The target was the DUF4367 domain-containing protein from Hungatella.

Target sequence: MIANPFVDCQTMETAAEVAGFEFRTPEQVEGISEKKIQAVDQEMIQVIYSADENQILIRKAPGTRNISGDYNNYQKEETITVDERQVTLKGNDGVISLATWSANDYSYSIYVSAGMAQDSIVSLVQAIH

Starting nanobody, numbered sequentially along the chain: EVQLLESGGGEVQPGGSLRLSCAASGFTLSEYAMSWYRQAPGKQREWVSHITVLGSTKYAESVKGRFTISRDNAKNTLYLQMSSLRAEDTAVYYCARRDFGPLGWLLVWGQGTLVTVKP

Structure prediction before any mutation:
């Protein structure tokens, strides 16, 4: 009835054509066996890295609002600077599950289902444009 | 509280024009992709048009060239200008905000406004 707005894309170039903007993410993420690229027409690109027990979801969209869709309460919230970007980190029990930031009129998010050490998520943020 | 309130529906003759409005409250309309949908009696709700955050617009083939989606950010209001109306355009028209959840998407709906094109 209501069509799924996400379109599967084989490459980031195809996703950029659908969404109307460029997005760079790592080719590989340590411990991840599958990568899926999806786009919403003129609205969003998301990349899903997955393995048996973990999923990393990375999004880019125009604007400055939080685009993660994750409004859970977390024990810890901290804002840090990564390469002149202000990145908000949220997590529980000593790991980070969510990173959000905006730059150049685009919003970004990283969600990590299993959580990630702060140094690891900072490295991931640095690879995302 | 997020609300979408449609207005501007009514009865028109074939070939006539109407402008629908969707007043948004509880959020900044320009930060979201916004859409119009319609539901004719006895039919499934169907997509009509959308406008993205970047201002790109798209239309269902059945309305292309006759309908124009737009927004006024100062008024926090979405519009659908309808012209060259036909009997098959008779429907309740809904505006919708696209939201993304952690693993998918959903739509936040308005209450709808009825457009009737007399035969």

All structures and outcomes described here were computed predictions, and none was measured in an experiment.

The first round made the edit R98H in the binder's CDR3, and predicted affinity for the target decreased. R98 had rested against target P5 and formed a salt bridge with target E43. Histidine still touched E43 and hydrogen-bonded to it, but lost the salt bridge and P5. Being shorter and mostly uncharged, it was probably a poorer partner for the glutamate. The starting design remained the running best.

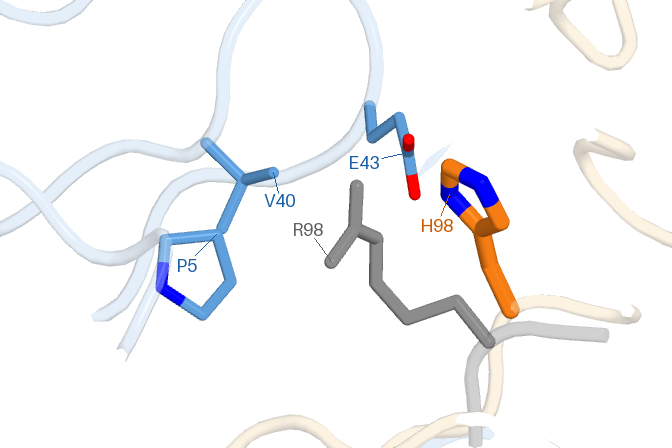
R98H beside target P5, V40 and E43, with the old side chain in gray, the new one in orange and target residues in blue. Only one of the repeated predictions is pictured each time, with dashes for its possible hydrogen bonds; the text goes by what most predictions agree on, which may be fewer bonds.

Following P102I, also in CDR3, the complex showed improved binding in the model. Proline had touched target G69, whereas isoleucine lay against target D70 and Y111 and made a backbone hydrogen bond to target R59. Removing the proline ring may have let the loop settle more comfortably on this surface. The edit was carried forward.

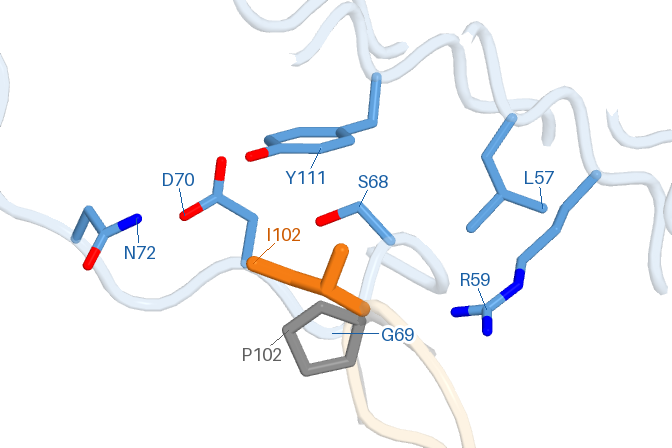
P102I with target R59, G69, D70 and Y111.

The variant combining the CDR3 edits G101W and W105F looked like a worse predicted binder than the running best. W101 kept the backbone hydrogen bond to target R59 and reached target Y71. F105 still covered target I2 through P5, but lost tryptophan's contact with F6 and its hydrogen bond to N4. The smaller ring, which has no hydrogen-bond donor, was a plausible cause, although the two edits could not be separated.

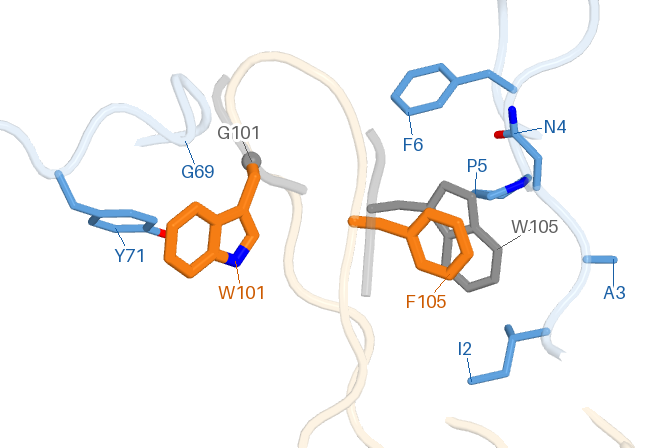
G101W and W105F with target I2 through F6, G69 and Y71.

With W105Y alone, the binder was expected to hold the target less avidly. Tyrosine hydrogen-bonded to the backbone of target I2, A3 and N4, yet it too lost F6. The new bonds did not rescue the design, which suggested that this N-terminal loop of the target was better served by tryptophan's broad double ring. W105 stayed.

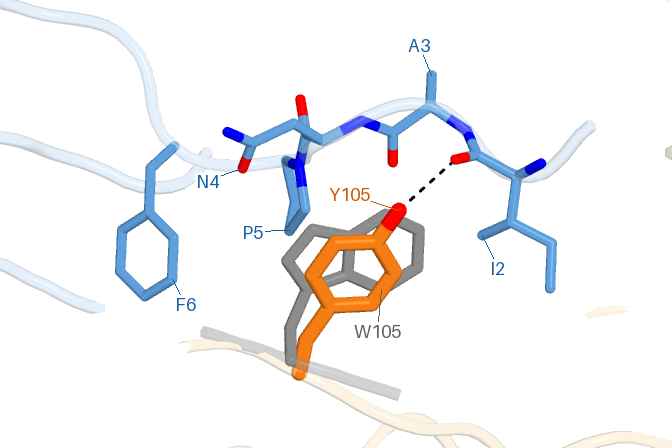
W105Y with target I2, A3, N4, P5 and F6.

Given E31D and A33Y together in CDR1, computed binding dropped. Aspartate, one carbon shorter than glutamate, kept the contacts with target R65 but lost the hydrogen bond to target T64. Tyrosine pressed against target E43, which alanine had only grazed. Either the shorter reach at 31 or the added bulk at 33 could have been responsible.

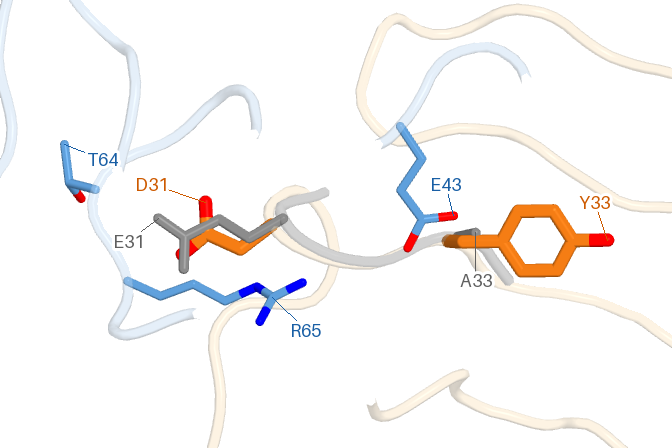
E31D and A33Y with target E43, T64 and R65.

The complex with the variant carrying E31D and I102P was predicted to be less tight than with the running best. D31 again lost target T64, and held target R65 only through its backbone. Proline returned to target G69, giving up R59, D70 and Y111. Undoing the second round's gain could have explained the decline by itself, so the cost of E31D remained uncertain.

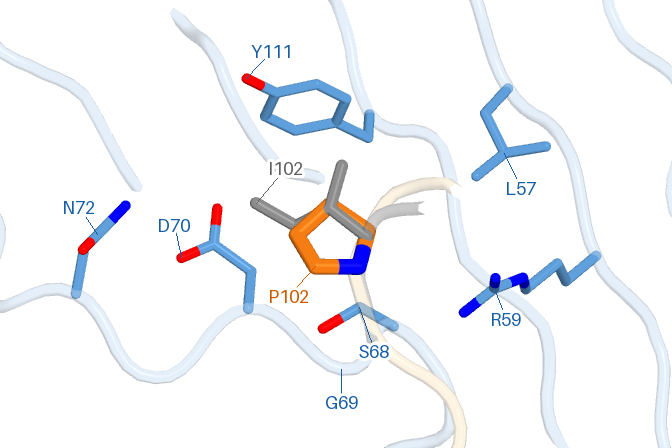
I102P with target R59, G69, D70 and Y111.

When V53I was made in CDR2, predicted affinity stayed about where it was. Isoleucine kept valine's contact with target P62 and also reached target E43, while binder E31 gained contacts with target G63 and T64. The site apparently had room for another carbon, but the extra contacts brought no clear benefit, and valine was retained.

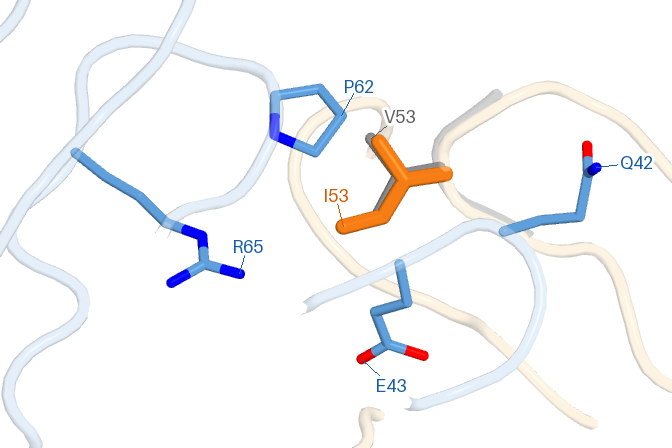
V53I with target Q42, E43, P62 and R65.

Following V53Y at the same position, the modelled complex showed impaired binding. Tyrosine still touched target P62 and added a hydrogen bond to the backbone of target E43, but binder S56 came away from target Q42. Perhaps a site that accepted small branched side chains could not take an aromatic ring without disturbing the rest of CDR2.

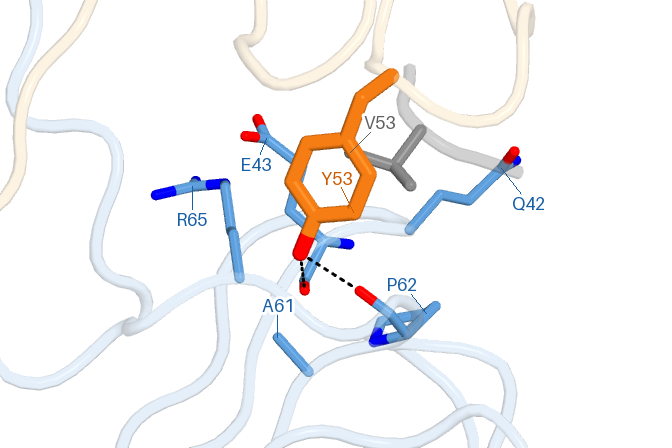
V53Y with target Q42, E43, A61 and P62.

The variant with Y32K in CDR1 and G101A in CDR3 looked, in the prediction, like a poorer binder than the running best. Y32 had lain against target R65, which lysine scarcely reached, and the contacts of binder E31 with target T64 and binder V53 with target P62 disappeared. A101 kept the backbone bond to target R59. Putting a positive charge in place of a ring beside an arginine seemed the likelier cause, though neither edit was tested alone.

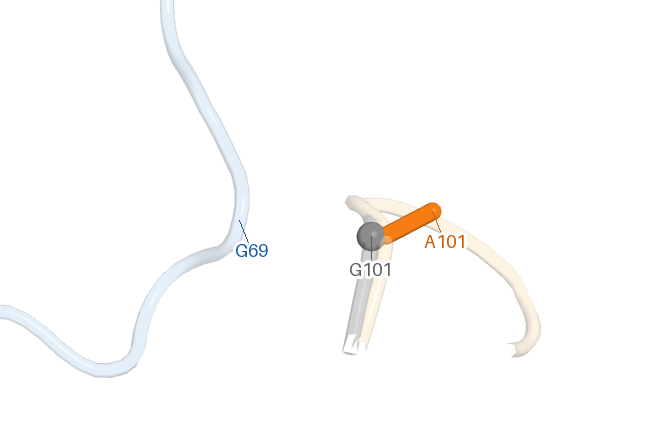
G101A with target G69.

With F100Y in CDR3, the binder was expected to hold the target much as before. Both rings sat against target F6, V40, E43 and M44, a largely hydrophobic patch. Tyrosine added a hydrogen bond to E43, while binder E31 lost its bond to target T64. The shared aromatic ring probably did most of the work, and F100 stayed in the running best.

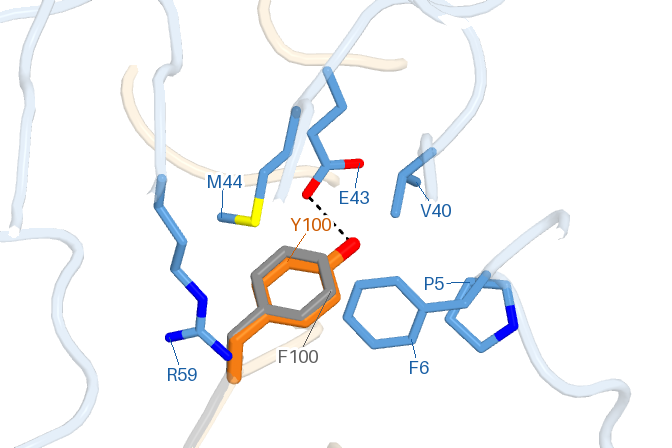
F100Y with target F6, V40, E43 and M44.

Given F100Y together with I102P, predicted binding fell. Y100 made the same contacts as in the previous round, where it had been neutral, so proline was the likely cause. This time P102 touched target D70 and Y111 as well as G69, but still lacked the backbone bond to target R59. Merely reaching D70 and Y111 therefore seemed insufficient to match isoleucine.

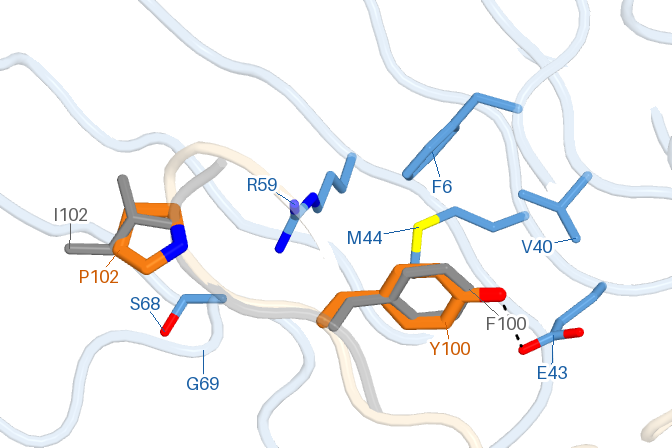
F100Y and I102P with target F6, E43, M44, R59 and G69.

The complex with the variant carrying G101T and L103N, both in CDR3, was computed to be tighter than with the running best. Threonine kept glycine's backbone bond to target R59. Leucine had only brushed target Q55 and L57, and asparagine only brushed Q55. These contacts did not explain the gain, and neither edit could be credited alone. Both were carried forward.

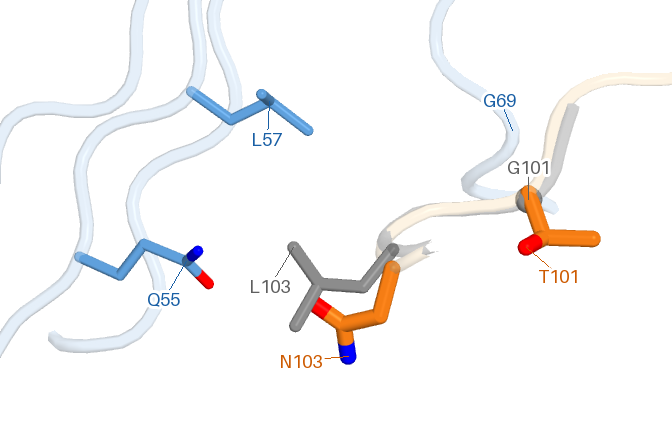
G101T and L103N with target Q55, L57 and G69.

When A33G in CDR1 was paired with K58Y in CDR2, predicted affinity increased. Alanine's contact with target E43 gave way to a hydrogen bond from the glycine backbone, perhaps because losing the methyl group allowed a closer approach. Tyrosine replaced lysine's salt bridge to target D41 with a hydrogen bond and close packing. Either edit or both could have helped, and the pair joined the running best.

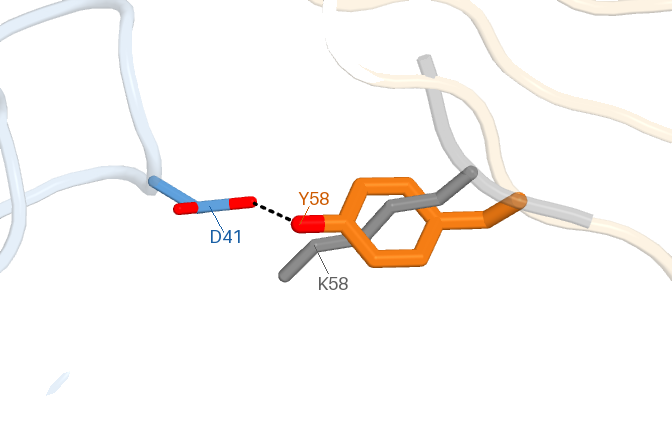
K58Y with target D41.

Following T52K in CDR2, the complex showed severely impaired binding in the model. Threonine had fitted against target D41 and Q42 and hydrogen-bonded to Q42. Lysine gained a salt bridge with D41 and touched target E43, but left Q42. Binder G33 also lost its bond to E43, and binder V53 lost target P62. The long side chain probably unsettled a closely fitted region, at a cost far beyond what a charge pair could repay.

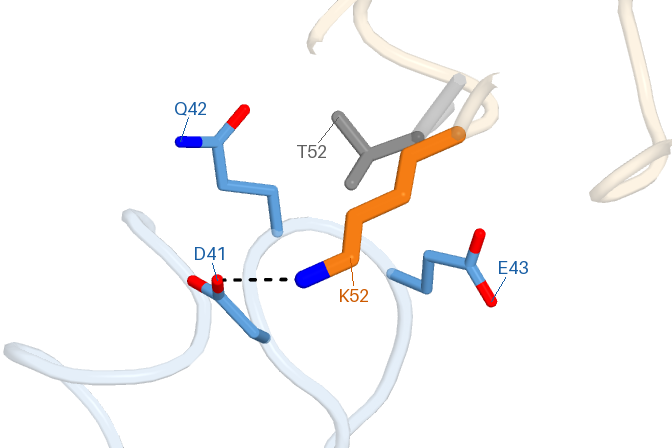
T52K with target D41, Q42 and E43.

The Y58R variant looked like neither a better nor a worse predicted binder than the running best. Arginine formed a salt bridge with target D41 in place of tyrosine's hydrogen bond and packing, and binder F100 lost touch with target P5. The two ways of engaging the aspartate appeared roughly equivalent, and Y58 was kept.

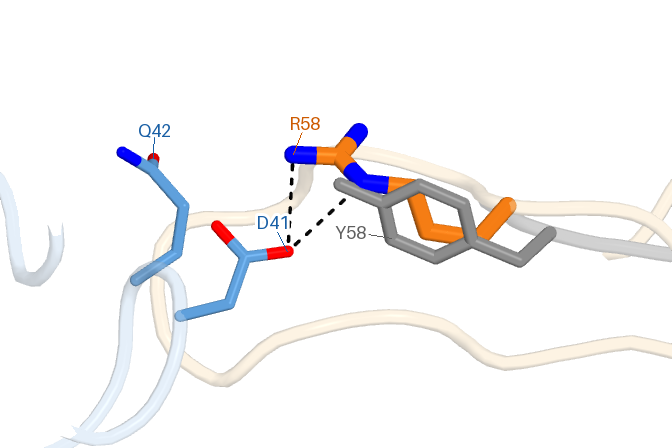
Y58R with target D41 and Q42.

With E31D and W105Y combined, the binder was expected to bind less avidly. D31 kept target R65 but lost target G63 and the hydrogen bonds to T64. Y105 covered target A3, N4 and P5, as tryptophan had, and added a bond to the A3 backbone. The lost contacts pointed to position 31, but W105Y had already been unfavorable alone, so both may have contributed.

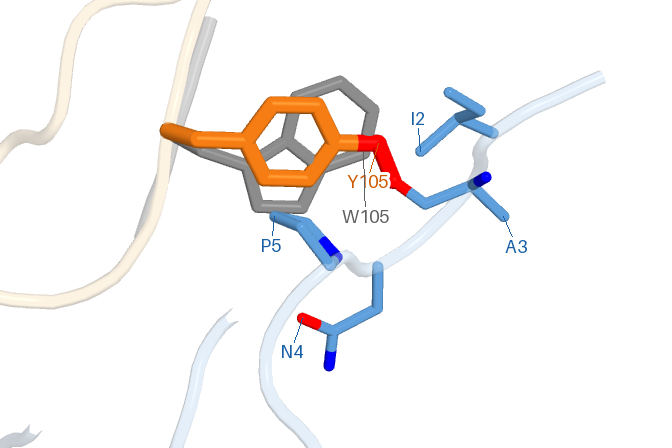
W105Y with target I2, A3, N4 and P5.

The best design overall carried A33G, K58Y, G101T, P102I and L103N. It was predicted to bind far better than the starting nanobody, and its interface was modelled with confidence.

Final design: EVQLLESGGGEVQPGGSLRLSCAASGFTLSEYGMSWYRQAPGKQREWVSHITVLGSTYYAESVKGRFTISRDNAKNTLYLQMSSLRAEDTAVYYCARRDFTINGWLLVWGQGTLVTVKP

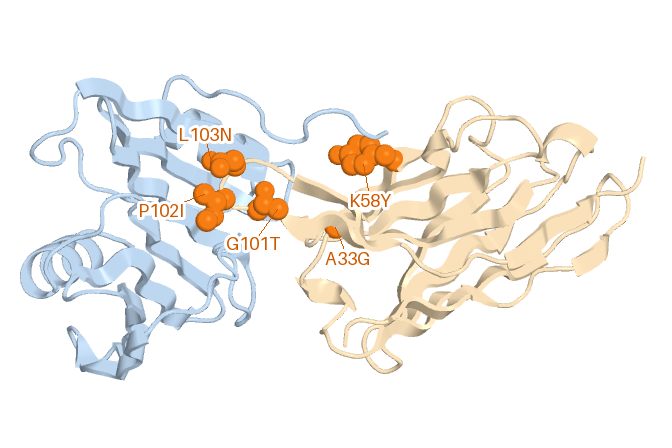
The whole final complex, with the target in pale blue, the binder in pale orange and the side chains that differ from the start as orange spheres.

Taken together, the predictions favored a binder whose CDR3 offered arginine at 98 to pair with target E43, phenylalanine or tyrosine at 100 for the patch around target F6, V40 and M44, and tryptophan at 105 along the target's N-terminal loop. They preferred isoleucine to proline at 102, beside target D70 and Y111, and favored T101 and N103 as a pair.

In CDR1 and CDR2, they favored a close fit around target D41, Q42 and E43: a small polar threonine at 52, valine or isoleucine at 53, and glycine at 33 together with tyrosine or arginine at 58. Binder E31 and Y32, facing target G63 through R65, seemed worth keeping, although they were only ever changed alongside other edits. The choices to avoid were histidine at 98, proline at 102, a smaller ring at 105, tyrosine at 53 and, above all, lysine at 52.